# Changes at the interface of a nanobody and a GrpB family protein

Target, a GrpB family protein: MKDSHTILVPYQPSWSDKFEVEKDKLQKIFGDKVIAIEHIGSTSIPGLSSKPIIDIAVLIEKREDGDSFIKLLEEFVYSYDKLNSSGERHLFRKGNPTEFHLSIAYKDNGGFWERQILFRDYLRKHSNYRDEYQKLKEGLLQTDPTGKGSYVGGKTEFVNRVLALAEIEKMGK

Starting nanobody (VHH): QLQLVESGGGLVQAGGSMRLSCAASRNTANYVMGWHRQAPGKQRELVAKILGGFTAYADSVKGRFTISRDNTKNTVYLQMNSLKVEDTAVYYCAAQKRFSTRLYWGQGTQVTVSS

The site was a largely helical surface of the target. It offered nonpolar side chains, including Leu118, Ala164, Ile168 and Met171, alongside charged ones such as Arg115 and Glu167. The starting nanobody met it with Val32 in CDR1, with Lys49, Leu51 and Phe54 in CDR2, and with Arg98 and Phe99 in CDR3. Residues are numbered sequentially along each chain, not by an antibody scheme.

All structures and binding effects described here were computed, not measured. Each mutant was made from the working design, meaning the best design up to that point, and was compared with it.

## 1. F99N

The CDR3 change F99N sharply decreased predicted affinity. Phe99 had rested against the target's Arg115, Leu118, Leu163 and Glu167, with a backbone hydrogen bond to Glu167. The mutant could not be placed reliably on the target. A small polar amide was probably a poor substitute for a ring that covered two leucines and the aliphatic parts of charged side chains.

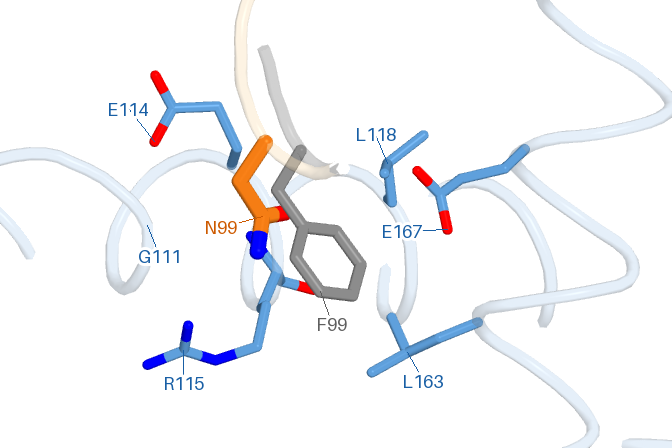
F99N overlaid on the earlier design's pose, with the old side chain in gray, the new one in orange, and target residues including Arg115, Leu118 and Glu167 in blue. Throughout, dashed lines are the polar contacts of just the one model drawn; only those that persist from model to model count as bonds in the text.

## 2. G52Y

With G52Y in CDR2, predicted affinity decreased. Gly52 had made no consistent contact with the target, and the mutant's binding position was uncertain, so contacts did not explain the result. The loop may have needed glycine's flexibility or lacked room for a ring.

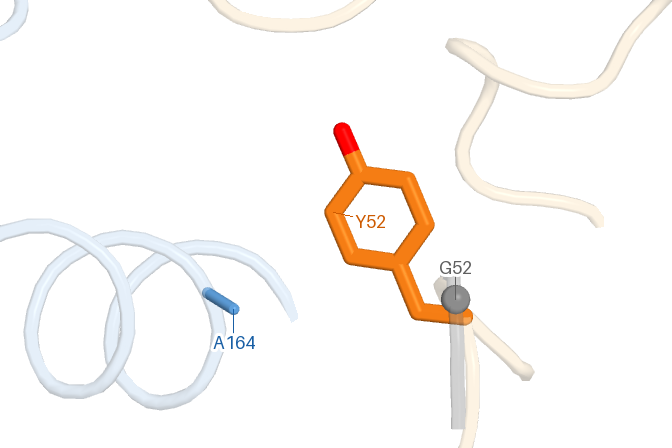
G52Y shown with the target's Ala164.

## 3. K49A

K49A, in CDR2, greatly increased predicted affinity. Lys49 had lain against the target's Ile168 and Met171 and hydrogen-bonded to the backbone of Ile168, whereas Ala49 only grazed those two residues. Elsewhere, binder Val32 gained contact with target Ile168, and binder Ser100 formed a backbone hydrogen bond to target Lys170.

Removing a long, charged side chain from beside this nonpolar patch may have let the surrounding surface fit better, outweighing the lost hydrogen bond. This mutant became the working design.

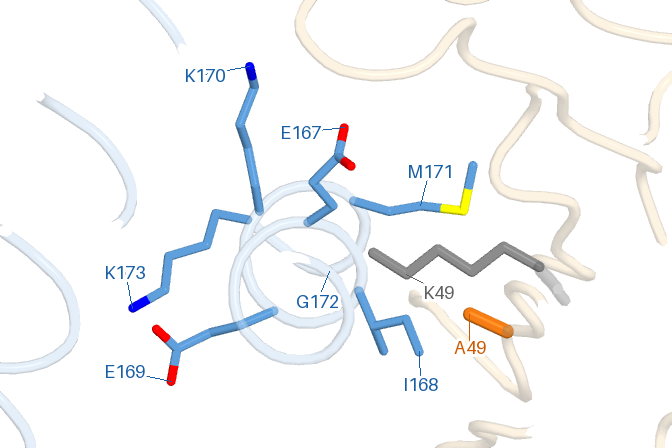
K49A beside the target segment from Glu167 to Lys173.

## 4. G34W and S100Q

Combining G34W in CDR1 with S100Q in CDR3 produced a large decrease in predicted affinity. Gly34 had been just within reach of target Met171, and Ser100 had made the backbone hydrogen bond to target Lys170. No dependable model of the mutant complex emerged. Tryptophan could have crowded Met171, but the two changes were not separated.

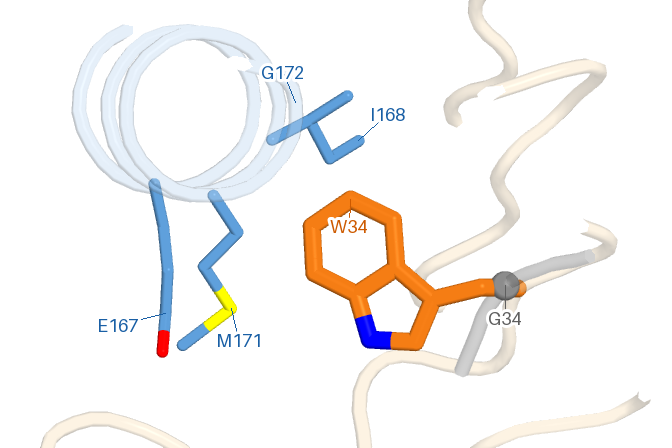
G34W with target residues Glu167, Ile168, Met171 and Gly172.

## 5. G34P and K97Q

For G34P in CDR1 together with K97Q in CDR3, predicted affinity decreased steeply. Pro34 made fuller contact with target Met171 than glycine had, and binder Gln96 also reached that methionine. Gln97 lacked the lysine's marginal contact with target Glu167.

Both contacts that had arrived with K49A disappeared: binder Val32 with target Ile168, and binder Ser100 with target Lys170. Extra packing around Met171 may have come at the expense of the wider fit, although neither change could be blamed alone.

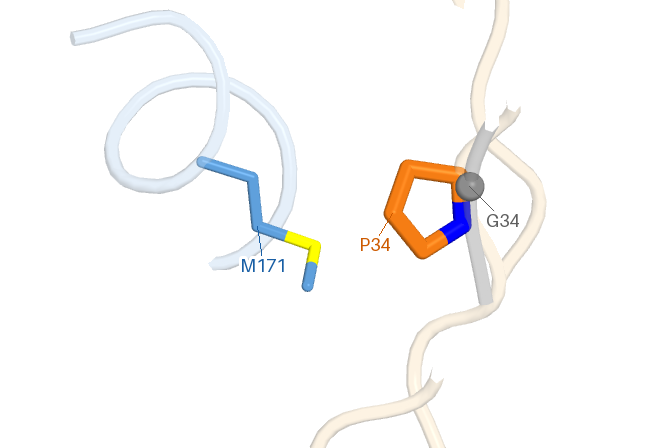
G34P next to the target's Met171.

## 6. F54Y and F99L

The pair F54Y in CDR2 and F99L in CDR3 increased predicted affinity. Tyr54 retained the phenylalanine's contacts with target Arg161 and Ala164 but not with Leu165. Leu99 kept the contact with target Arg115 and the backbone hydrogen bond to Glu167, while trading packing against Leu118 and Glu167 for packing against Glu114. Binder Leu103 also came to rest on target Met171.

Both changes were conservative, preserving a ring at position 54 and a nonpolar side chain at 99. Either or both could have supplied the gain. They joined K49A in the working design.

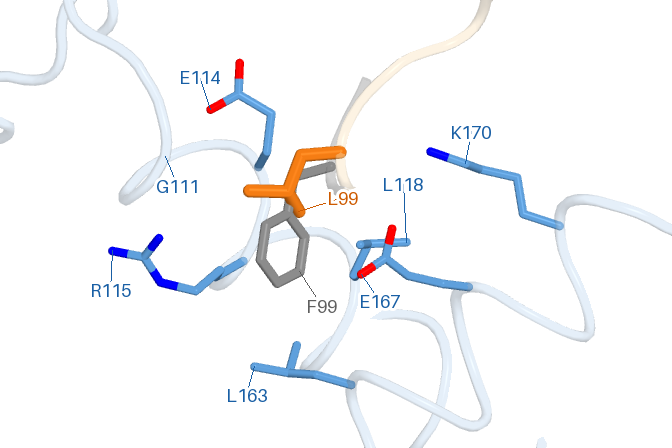
F99L among target residues including Glu114, Arg115, Leu118 and Glu167.

## 7. G34L and L51Q

G34L in CDR1 plus L51Q in CDR2 strongly decreased predicted affinity. Leu51 had covered the target's Ala164 and Ile168, while Gly34 had only skimmed Met171. The mutant had no well-defined bound position. Glutamine would bring a polar group to a nonpolar patch, and leucine would add bulk near Met171, so either change was a plausible cause.

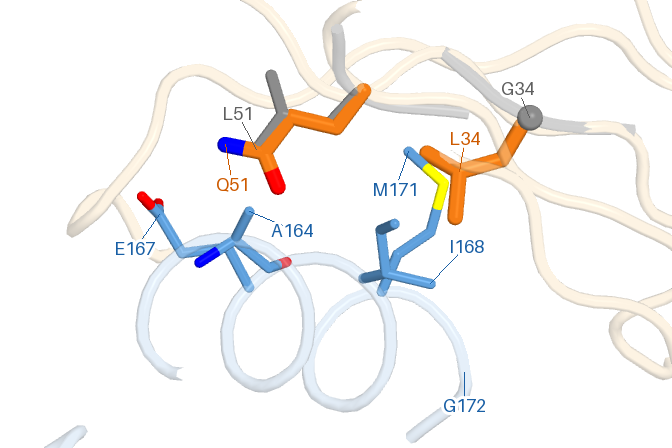
L51Q and G34L superimposed on the earlier design's pose, with target Ala164, Ile168 and Met171.

## 8. Y54N and R98Y

When Y54N in CDR2 was paired with R98Y in CDR3, predicted affinity decreased. Asn54 still touched target Arg161 and Ala164. Tyr98 stayed against target Glu167 but, being uncharged, could not replace the arginine's salt bridge. The hydrogen bond from binder Ser100 to target Lys170 was also lost, as was the contact of binder Leu103 with target Met171. The missing charge pair was a likely contributor, though this mutant did not isolate it.

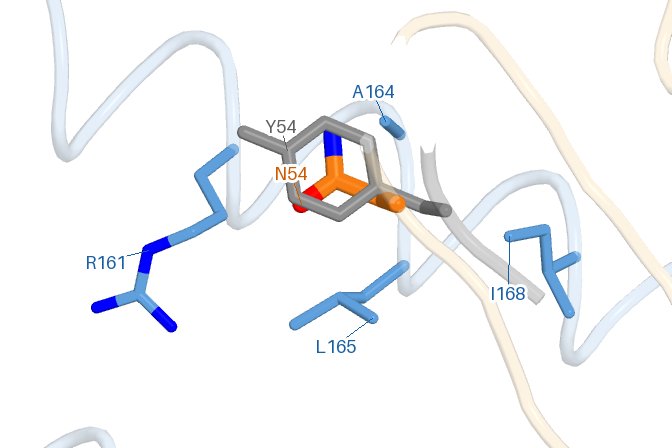
Y54N with the target's Arg161, Ala164, Leu165 and Ile168.

## 9. A49I

A49I in CDR2 caused a large decrease in predicted affinity. Ile49 pressed against target Ile168 and Met171, which alanine had scarcely reached, but the binder's framework residue Leu46 lost its contact with Met171.

A hydrophobic side chain would seem to suit this patch, yet isoleucine, like lysine, fared much worse than alanine. That pointed to size as the constraint: a larger residue at position 49 probably made its own contacts while keeping its neighbors from making theirs.

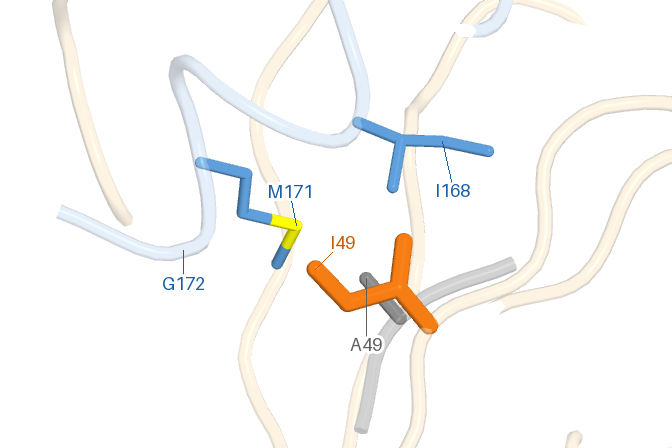
A49I beside target residues Ile168, Met171 and Gly172.

## 10. M33V and L51D

With M33V in CDR1 and L51D in CDR2, predicted affinity decreased sharply. Val33, like Met33, had only a glancing contact with target Met171. Asp51 kept the leucine's contact with target Ala164 but lost Ile168, and the salt bridge between binder Arg98 and target Glu167 broke.

The contacts made L51D the likelier cause, without isolating it. A carboxylate is costly to bury against nonpolar residues, and this one may also have been repelled by Glu167.

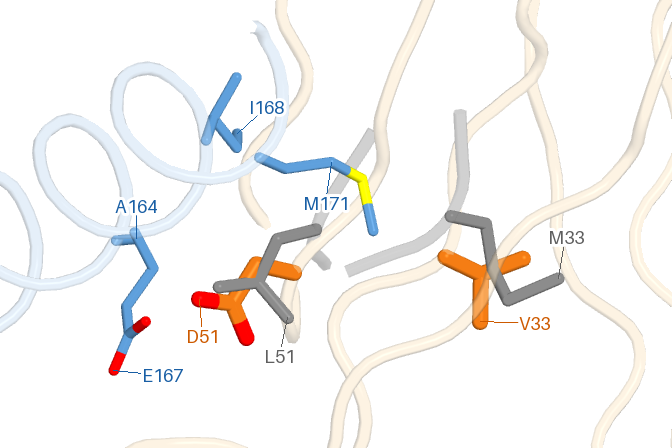
L51D and M33V with the target's Ala164, Glu167, Ile168 and Met171.

## 11. A49K and R98A

The CDR2 reversion A49K, combined with R98A in CDR3, greatly decreased predicted affinity. Ala49 had sat lightly beside target Ile168 and Met171, and Arg98 had been paired with target Glu167. The mutant complex was too uncertain for its contacts to be read. Lysine had already been disfavored at position 49, and alanine at 98 could not form a salt bridge, so both may have contributed.

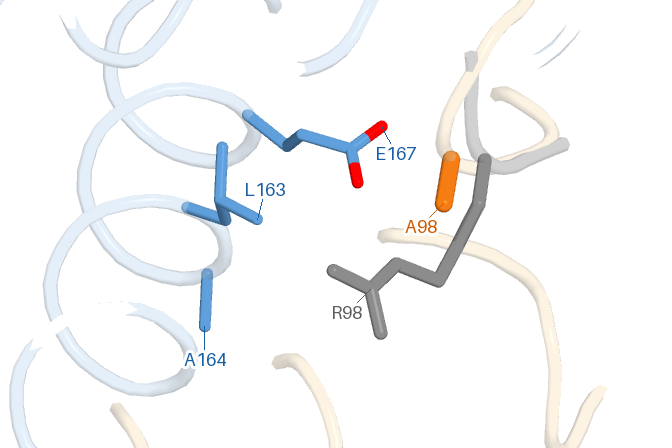
R98A laid over the earlier design's pose, with target Leu163, Ala164 and Glu167.

## 12. S100M

S100M in CDR3 left predicted affinity essentially unchanged. Met100 made the same backbone hydrogen bond to target Lys170 as serine had. Because this was a main-chain interaction, the difference between the two side chains probably mattered little. The working design kept Ser100.

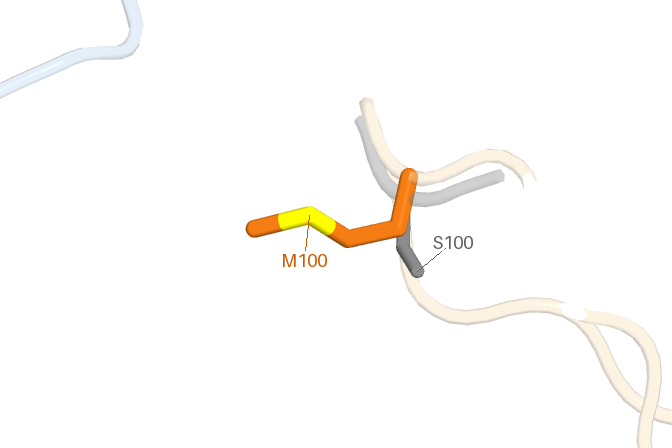
S100M, with no target residue near enough to be drawn.

## 13. R98Y

On its own, the CDR3 change R98Y decreased predicted affinity. Tyr98 remained in contact with target Glu167 but formed no salt bridge, and binder Leu103 came away from target Met171. This single change suggested that covering the glutamate was not enough and that arginine's positive charge mattered. It could also have accounted for much of the decrease in mutant 8.

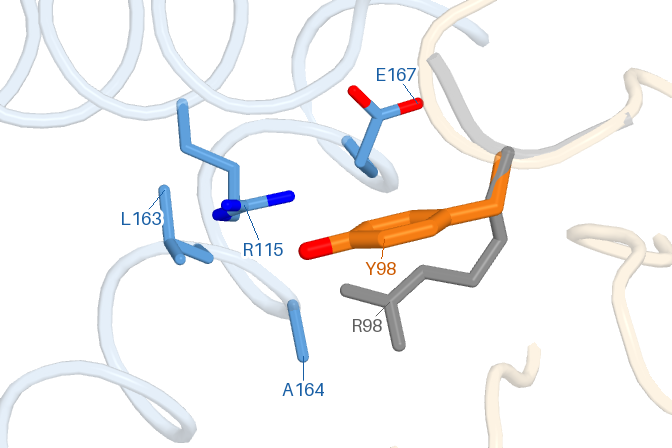
R98Y with target residues Arg115, Leu163, Ala164 and Glu167.

## 14. Y54M and R98Y

Y54M in CDR2 together with R98Y in CDR3 led to a steep decrease in predicted affinity. Met54 kept the contacts with target Arg161 and Ala164 and added Leu165, while Tyr98 again touched target Glu167 without a salt bridge.

The decrease was larger than for R98Y alone, implying a further cost from methionine in this background. The contacts did not show why, although a flexible chain may have served less well than a rigid ring.

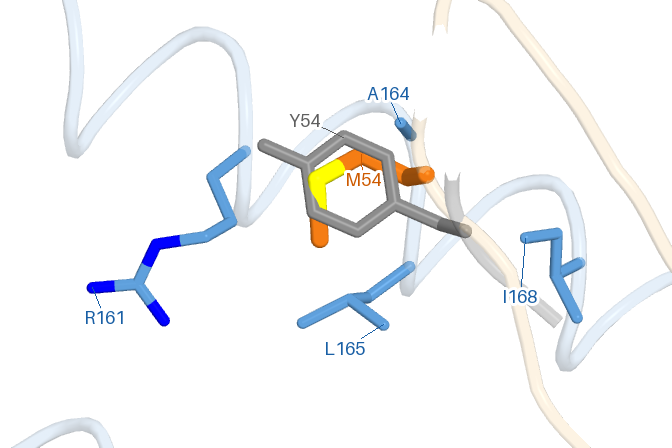
Y54M alongside the target's Arg161, Ala164, Leu165 and Ile168.

## 15. G34K

After the single CDR1 change G34K, predicted affinity decreased greatly. Gly34 had made only faint contact with target Met171, and the lysine mutant gave no trustworthy bound arrangement.

This mutant isolated position 34. Along with the double mutants carrying tryptophan, proline or leucine there, it suggested that there was little room for a side chain, whether charged or nonpolar.

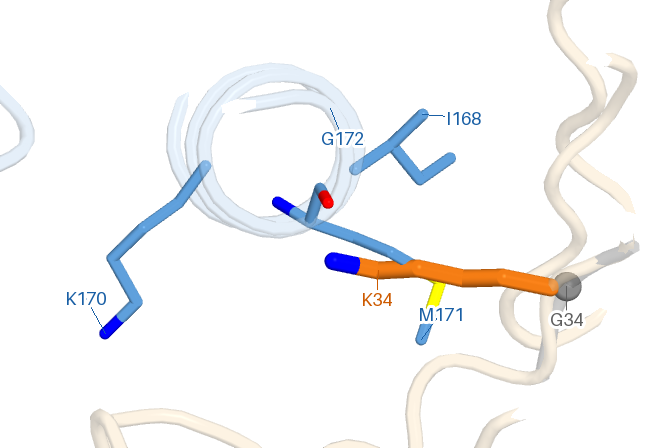
G34K placed on the earlier design's pose, with target Ile168, Lys170, Met171 and Gly172.

## 16. L51I and Y54K

Two CDR2 changes, L51I and Y54K, together decreased predicted affinity by a wide margin. Leu51 had contacted target Ala164 and Ile168, and Tyr54 had contacted target Arg161 and Ala164. Where the mutant would sit was unclear. Lysine may have been repelled by Arg161, and isoleucine, which branches closer to the backbone than leucine, may have fitted the helix poorly. Their separate effects were unknown.

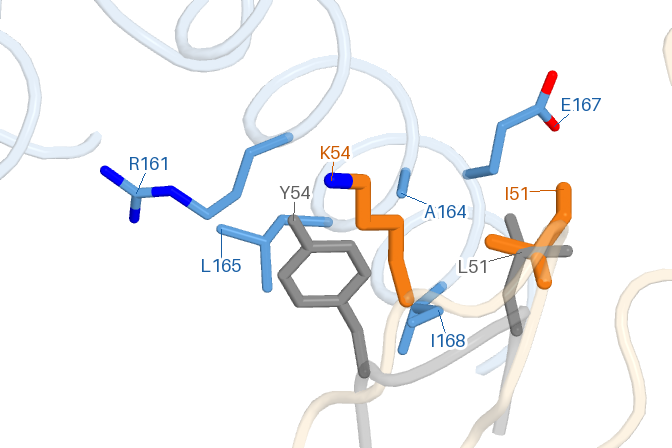
Y54K and L51I with target residues including Arg161, Ala164 and Ile168.

## 17. V32I and T55I

The mutant carrying V32I in CDR1 and T55I in CDR2 showed decreased predicted affinity. Ile32 kept target Glu167 and Met171 but lost Ile168, which binder position 55 only brushed before and after. Binder Leu103 gained target Gly172, but binder Leu46 lost both Met171 and Gly172, and binder Ser100 lost its hydrogen bond to target Lys170. Added bulk at one or both positions may have shifted the nanobody on the helix.

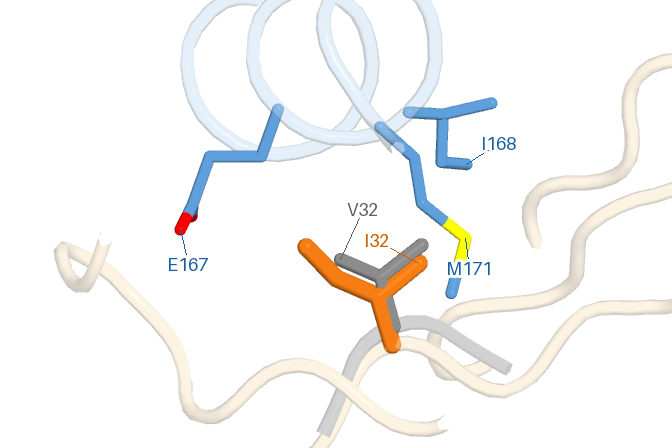
V32I beside the target's Glu167, Ile168 and Met171.

## 18. L99K

L99K in CDR3 decreased predicted affinity. Leu99 had lain against target Glu114 and Arg115 and made a backbone hydrogen bond to Glu167. Lys99 lost these interactions and put a positive charge near Arg115, where repulsion was likely.

Binder Gln96 gained contact with target Met171 and a hydrogen bond to the backbone of Gly172. However, binder Leu46 parted from both of those residues, and binder Ser100 no longer bonded to target Lys170. The working design kept Leu99.

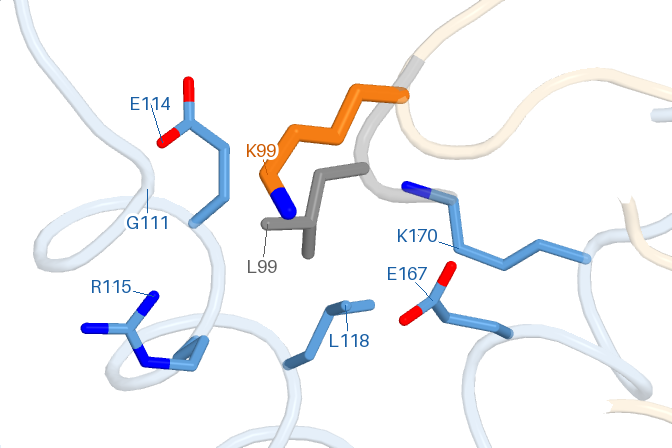
L99K among target residues including Glu114, Arg115, Glu167 and Lys170.

## The final design

The best design overall was mutant 6, carrying K49A, F54Y and F99L. Its predicted affinity was greatly increased over the start, and its interface was modelled with moderate confidence.

Final sequence: QLQLVESGGGLVQAGGSMRLSCAASRNTANYVMGWHRQAPGKQRELVAAILGGYTAYADSVKGRFTISRDNTKNTVYLQMNSLKVEDTAVYYCAAQKRLSTRLYWGQGTQVTVSS

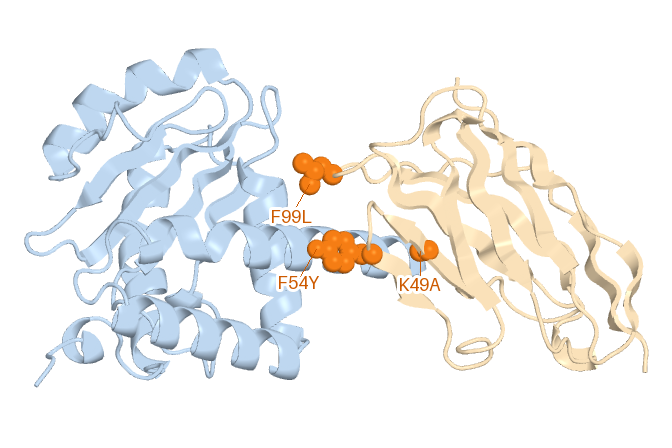
The whole final complex, with the target in pale blue, the binder in pale orange, and the side chains that differ from the start as orange spheres.

## What the predictions favored against this target

The predictions favored a close nonpolar fit around the target's Ala164, Ile168 and Met171. On the binder, Leu51 covered the first two and Val32 the last two, while Leu103 and the framework residues His36 and Leu46 also met the methionine. Beside this patch, small residues did best: alanine at binder position 49 and glycine at 34, although neither made much contact itself.

Around that core, the preferred binder had arginine at 98 to pair with target Glu167, and a nonpolar residue such as leucine at 99 against target Glu114 and Arg115. Backbone hydrogen bonds from binder positions 99 and 100 tied CDR3 to the target, and position 100 accepted serine or methionine. The best designs had an aromatic ring at 54, against target Arg161 and Ala164, though positions 54 and 51 were only changed in double mutants.

The predictions argued against larger side chains at 34 or 49, loss of the positive charge at 98, and asparagine or lysine at 99. With less certainty, they also disfavored polar residues at 51. New contacts at one position were a poor guide to predicted affinity when they came with losses elsewhere in the interface.